# A nanobody on the helical face of Enterocin A immunity protein

The surface that this nanobody covered on the streptococcal Enterocin A immunity protein was almost entirely helical, with hydrophobic side chains set among polar and charged ones. Structures and changes in binding alike came from a computational model that judged predicted interfaces, and none was measured.

Target sequence: MSALKWFSGGKNRKKEAVRILDLLIASHAQGYNQSQHFIKVLHQYQDELQSNGTSVPLIISRINVELASVLKEGKITVTPQESDYLKQLRAVSNIRYGY

Starting nanobody: EVQLLESGGGLVQAGDSLRLSCAASGRTDGLRAMGWFRQAPGKEREFVAAIRLGDGSTYYADSVKGRFTISRDNAKNTVYLQMNSLKPEDTAIYYCAAAEARDLGLFTDPSLIAYWGQGTQVTVSS

Modelled complex:
């Protein structure tokens, strides 16, 4: 594996996480059970990811833990598509770059 | 709730210009992108132009590039569509749209748009 993979792993992970968060936002904002708190939290996570270059894997891990709490405590209903986006976001945190 | 109010439509001749406005009101602090779609009789609603509110980045449908310009006034929660060199093919109901997602590529899919205006008629005669 090349040194380029090590340097770009955070960028790829960040870009994918930001994209998945946008899909979540678009889907949720369209729904009749829209939670403004959930959308605000998703925006905050996007902002945090965009401002950080070197701690991205830790941020994504924390985001996934916090999202579980946000959904439970807010009693937020998600669609099957949104549940799939959440699964994709968790999968981003599992990408290995330990070469 | 977000409400979108379009204005500026009308009847013009080919080659003329027209400027549409869309004012957003209500809970606008979550909006990240705004733009325009249009629907001609018997056709599906199609994307025209979008602007990201945070940085002013724009995206246009190929059919309007070079003729239409989208702009914003964030202080007024308003976006504008300047339509130059109008053609009869531009005749349609123009709908303002707004989204809380940032990606302008997602904005091109009307099924992902959360907020719509009532529409304003633009008619271009030859």
């Amino acid at each position: 594996m090349s040194a380029l993979k090590w340097f770009s792993g955070g960028k790829n992970r960040k870009k994918e996480a930001v994209r998945i968060l946008d899909l979540l936002i678009a889907s949720h904002a369209q729904g009749y059970n829209q939670s403004q708190h959930f959308i605000k939290v998703l925006h905050q996570y996007q902002d945090e990811l965009q401002s950080n270059g070197t701690s991205v894997p830790l941020i994504i891990s924390r985001i996934n833990v916090e999202l579980a709490s946000v959904l439970k405590e807010g009693k937020i209903t998600v669609t099957p598509q949104e549940s799939d986006y959440l699964k994709q976001l968790r999968a981003v945190s599992n990408i290995r770059y330990g070469y | 709730e977000v409400q979108l109010l379009e204005s500026g439509g009308g009847l013009v001749q080919a080659g003329d210009s027209l400027r549409l406005s869309c004012a957003a009101s209500g809970r606008t602090d979550g909006l990240r992108a705004m733009g325009w779609f249009r629907q001609a009789p018997g056709k599906e609603r199609e994307f025209v132009a979008a602007i990201r509110l945070g940085d002013g980045s724009t995206y246009y449908a190929d059919s309007v590039k070079g003729r239409f310009t989208i702009s914003r006034d964030n202080a007024k929660n308003t976006v504008y569509l300047q339509m130059n060199s109008l053609k009869p093919e531009d005749t349609a109901i123009y709908y303002c749209a707004a989204a809380e997602a940032r990606d302008l590529g997602l904005f091109t899919d009307p099924s992902l748009i959360a907020y719509w205006g009532q529409g304003t008629q633009v008619t271009v005669s030859s």

Numbering runs sequentially along each chain rather than by an antibody scheme. At the start, the binder's CDR3 lay across target D22, L23, A26, A29 and Q30, and also reached I39, H43, Q46 and D47. From CDR1, R27 hydrogen-bonded to target Q36 and R32 to target H43. Each mutant was built on the running best and compared with it.

## The faces around target H43 and D22

Given G30L + E100Y, the binder was predicted to bind better. In CDR1, G30 had only grazed target H43, whereas leucine packed against Q36, I39, K40 and H43. In CDR3, tyrosine kept the glutamate's packing on target I39 and backbone hydrogen bond to H43, while adding packing on A29 and a hydrogen bond to Q34. The added nonpolar contact plausibly outweighed losses elsewhere in CDR3, though neither mutation was tested alone. This mutant became the running best.

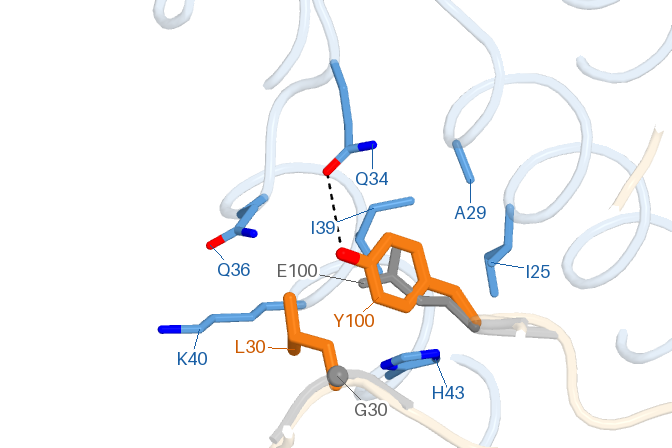
E100Y and G30L near target A29, Q34, I39 and H43, with old side chains gray, new ones orange and target residues blue. In every panel, a dashed line is a polar contact in that particular model; some don't hold up in repeat predictions, and the text doesn't count them.

D29Y + D103N amounted to a downgrade in predicted binding. Binder D29, in CDR1, had brushed target K40, and tyrosine found no lasting contact. In CDR3, N103 kept the backbone hydrogen bond to target D22 and removed a close pairing of like charges, but gave up the salt bridge to R19. That bridge may have been worth more than the relief from repulsion.

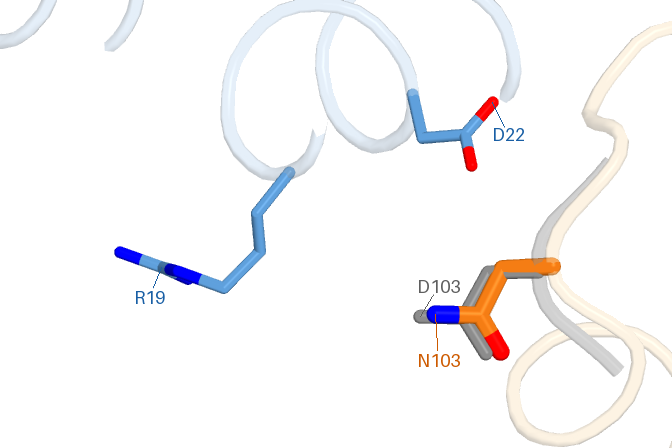
D103N beside target R19 and D22.

For Y100R + D103F + L106K, the computed verdict was strongly unfavorable. The model could not place this mutant reliably, so its contacts were unknown. Positive charges had replaced CDR3 side chains that packed on target A29 and I39, and on D22 and L23, while phenylalanine removed the partner of target R19. Any of these could have contributed.

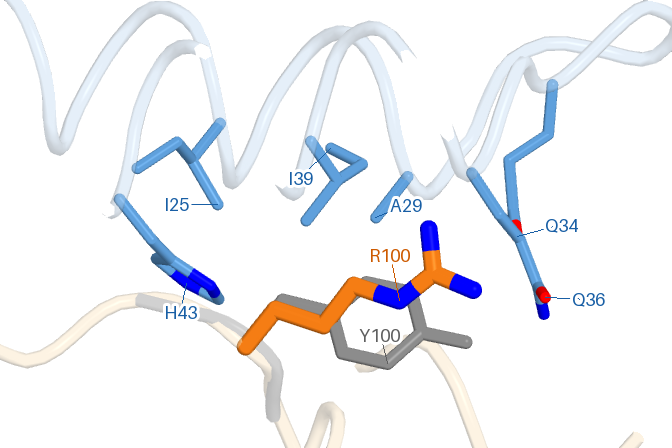
Y100R laid onto the earlier pose, near target A29, Q34, I39 and H43.

With R32Y + I113T, the modelled complex seemed far more loosely bound. Binder R32 had both packed on and hydrogen-bonded to target H43. Tyrosine made no stable contact, and binder L30 lost H43 too. In CDR3, T113 preserved the backbone hydrogen bond to target Q30. The weakened hold on H43 was the more visible cause, despite new hydrogen bonds from binder R102.

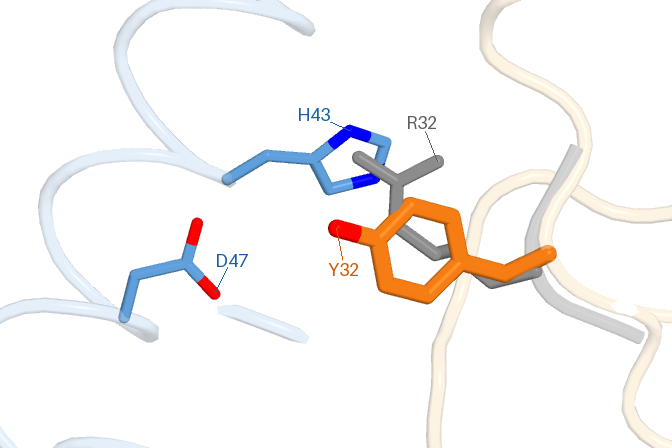
R32Y beside target H43 and D47.

Introducing A101Y + R102H left predicted binding about steady. In CDR3, tyrosine extended the alanine's packing from target D22 to I25 and A26. Histidine kept the backbone bond to D22 and exchanged packing on target Q46 for hydrogen bonds to D22 and Q46. Binder L112 lost target A26, however, so gains and losses may have cancelled. The running best stood.

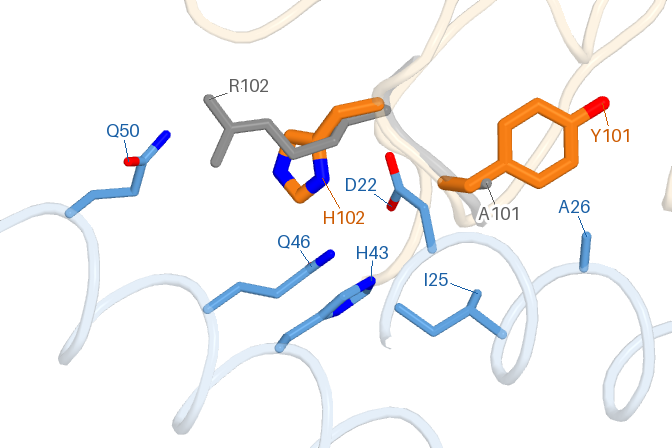
A101Y and R102H among target D22, I25, A26 and Q46.

## The stretch from target A26 to K40

Given L30I + S111G + L112I, the binder was expected to bind far worse. I30 retained target Q36, I39 and K40 but no longer reached H43, perhaps because isoleucine branches closer to the backbone. In CDR3, I112 still packed on target A26. G111 formed a backbone hydrogen bond to Q30, which serine had hardly touched, while binder I113 lost its own. These modest shifts did not fully explain so large a drop.

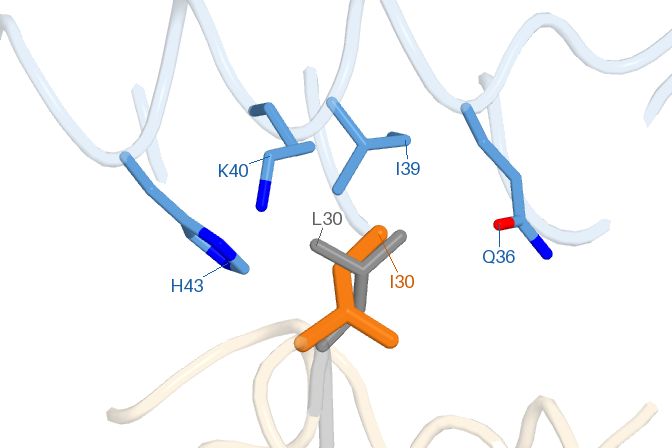
L30I against target Q36, I39, K40 and H43.

R27S + A101S counted as neutral for predicted binding. S27 abandoned the arginine's hydrogen bond to target Q36. S101 replaced packing on target D22 with a hydrogen bond and packed on A26, while binder D103 traded its backbone bond to D22 for packing. The bond from R27 seemed dispensable, or was compensated.

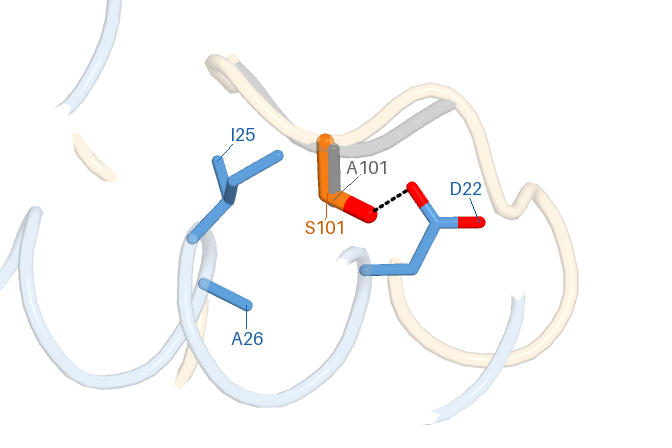
A101S near target D22, I25 and A26.

For R27M + Y100L, the model indicated essentially no effect, and the running best again stood. Methionine only skimmed target Q36, where arginine had hydrogen-bonded. L100 lost the bond to target Q34 but kept the packing on A29 and I39 and the backbone bond to H43. Binder L30 lost target H43 as A101 gained A26. An aromatic ring at position 100 was apparently not essential.

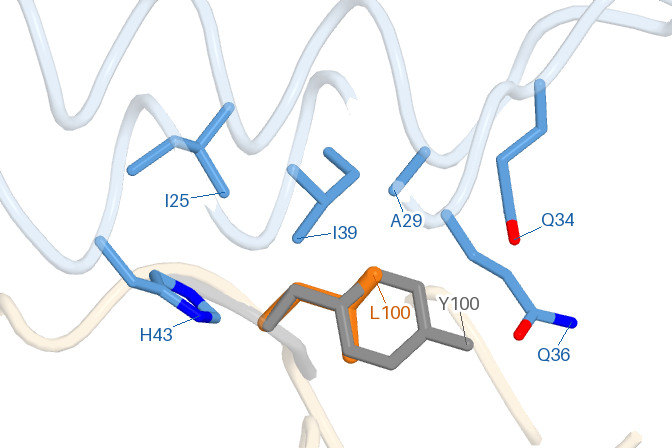
Y100L near target A29, Q34, I39 and H43.

With I113D + Y115S, the predicted complex looked much looser. No trustworthy pose emerged. Binder I113 had bonded to target Q30 through the backbone, and Y115 had only grazed Q34 and Q36, so the old contacts explained little. Replacing bulky residues at the end of CDR3 with small polar ones may have unsettled the loop.

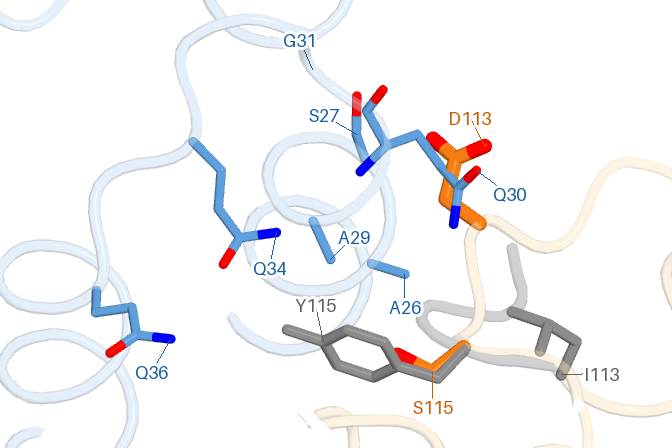
I113D and Y115S laid onto the earlier pose, near target Q30, Q34 and Q36.

Introducing L30I + S111N gave looser predicted binding. Of the leucine's target partners, I30 kept only K40, and N111 was as marginal at Q30 as serine had been. A new salt bridge from binder D29 to K40 and packing of Y100 on Q34 did not compensate. Both mutants carrying I30 had lost ground, suggesting that leucine's shape suited this site.

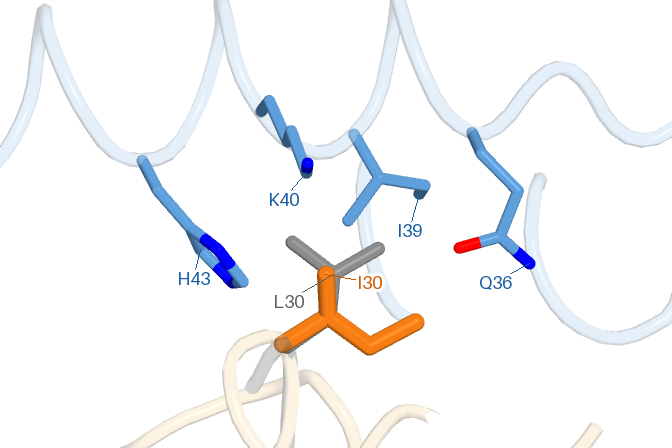
L30I beside target Q36, I39, K40 and H43.

## CDR3 and its neighbors along the helices

Given L106F + L112V + I113V, the binder was predicted to bind worse. F106 added target R19 to the leucine's packing on D22 and L23, V112 stayed on A26, and V113 kept the backbone bond to Q30. In CDR1, R32 gained a salt bridge to target D47 but lost its hydrogen bond to H43, and L30 also lost H43. The cost may have arisen there, or from smaller side chains supporting CDR3 less well.

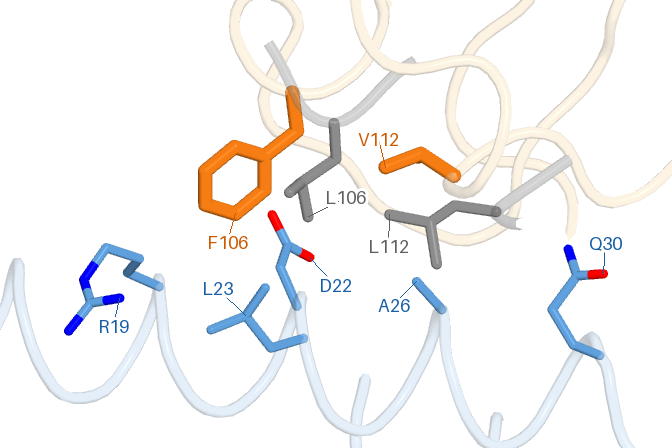
L106F and L112V along target R19, D22, L23 and A26.

Y100T + A101H + S111F represented a severe downgrade in computed binding. The mutant had no dependable pose. Threonine shortened a side chain that had spanned target A29 and I39, while rings replaced small residues beside D22 and Q30. Size alone was a poor explanation at position 101, which had accepted tyrosine, and the cause remained unresolved.

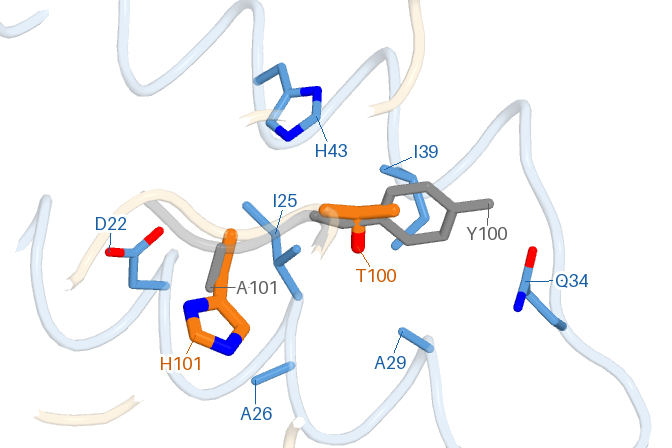
Y100T and A101H laid onto the earlier pose, near target D22, A26, A29 and I39.

For Y100N + A101I, the prediction was favorable. N100 kept only the backbone bond to target H43, but I101 extended the alanine's packing from D22 to I25 and A26. Binder R32 gained a salt bridge to target D47, R102 packed on Q50, and L106 reached R19. Since Y101 had covered the same patch without a net gain, this wider resettling probably mattered too. The mutant became the running best.

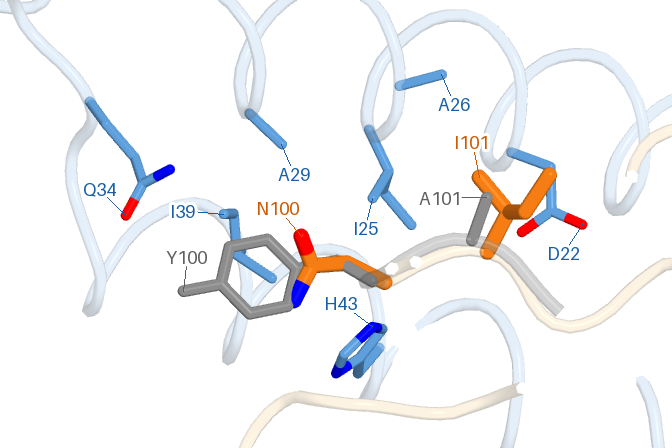
Y100N and A101I among target D22, I25, A26, I39 and H43.

With D103E + L112P + I113D, the complex seemed far more weakly bound in the model. Its pose was too uncertain to supply contacts. Glutamate lengthened an acid already near target D22, proline constrained the backbone where leucine had packed on L23 and A26, and aspartate put a charge beside Q30. Each was a plausible liability.

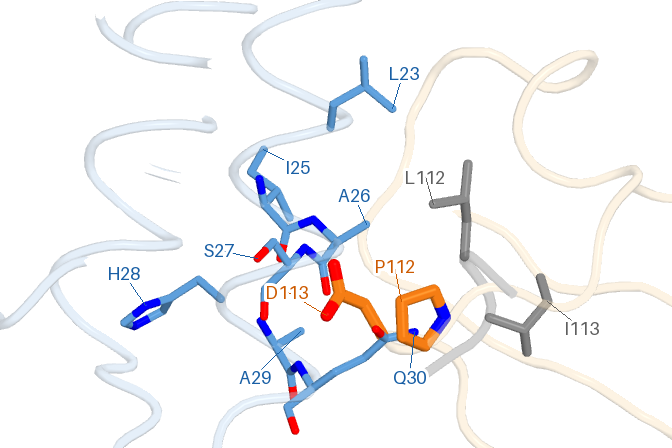
L112P and I113D laid onto the earlier pose, near target L23, A26 and Q30.

Introducing R32N + I101V + R102M brought much looser predicted binding. Again the binder could not be placed with confidence. R32 had engaged target H43 and D47, I101 had covered D22, I25 and A26, and R102 had packed on Q50. Removing both arginines from this partly acidic surface may have hurt, although R102 had earlier been replaced without net cost.

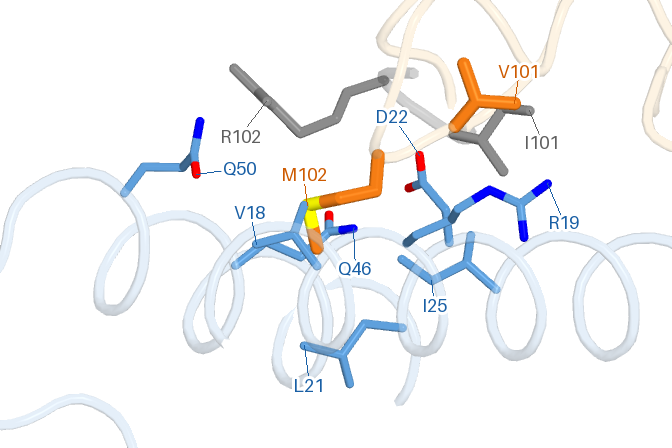
I101V and R102M laid onto the earlier pose, near target D22, I25, Q46 and Q50.

Given A33I + S57N + N100Y, the binder was expected to bind better. Position 33 in CDR1 and position 57 in CDR2 made no persistent target contact before or after. Y100 kept the backbone bond to target H43, packed on A29, I39 and H43, and hydrogen-bonded to Q36. Binder R32 and R102 both gained target Q46, while I101 lost I25. Tyrosine offered the most direct explanation, though indirect help from the other mutations could not be excluded. This mutant became the running best.

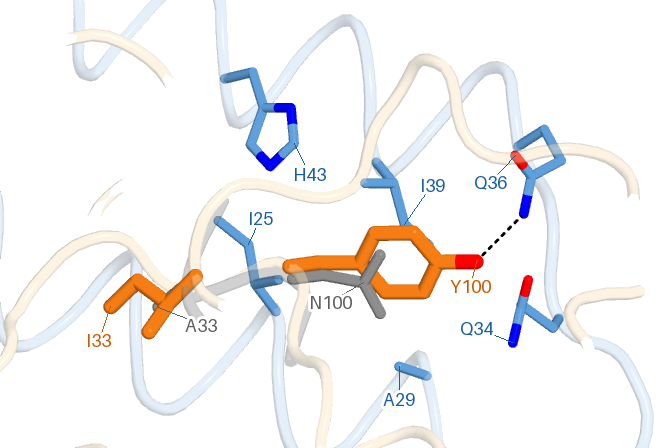
N100Y and A33I, with target A29, Q36, I39 and H43.

## What the target surface favored

That last mutant was the best overall. It differed from the start by G30L + A33I + S57N + E100Y + A101I, had a confidently modelled interface, and was predicted to bind far better.

Final nanobody: EVQLLESGGGLVQAGDSLRLSCAASGRTDLLRIMGWFRQAPGKEREFVAAIRLGDGNTYYADSVKGRFTISRDNAKNTVYLQMNSLKPEDTAIYYCAAAYIRDLGLFTDPSLIAYWGQGTQVTVSS

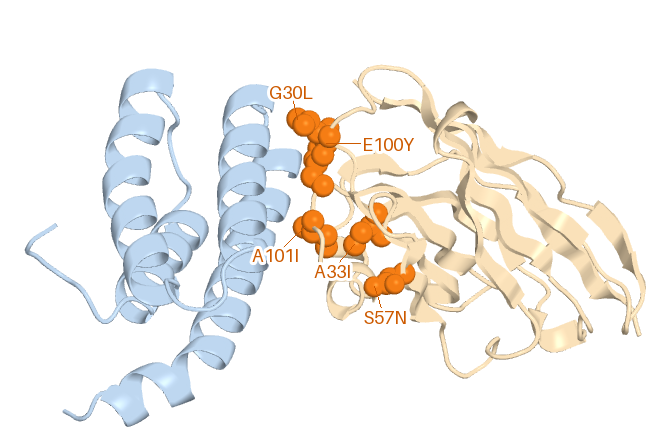
The final complex, with the target pale blue, the binder pale orange and side chains that differ from the start as orange spheres.

The predictions favored nonpolar packing on both helical stretches, flanked by long polar side chains. Around target I39, that meant leucine at binder position 30 and tyrosine at 100, although leucine and asparagine at 100 were tolerated alongside other mutations. Over target D22, L23 and A26, it meant isoleucine at binder 101 and leucines at 106 and 112. Binder R32 suited target H43, Q46 and D47, while R102, D103, S111 and I113 supplied backbone hydrogen bonds to target D22 and Q30. Binder position 27 was permissive.

The predictions argued against isoleucine at binder 30, against replacing R32 or D103, and against disturbing the hydrophobic residues at 106, 112 and 113, especially with charge or proline. Because mutations always came in groups, these preferences were inferences from recurring patterns rather than isolated effects.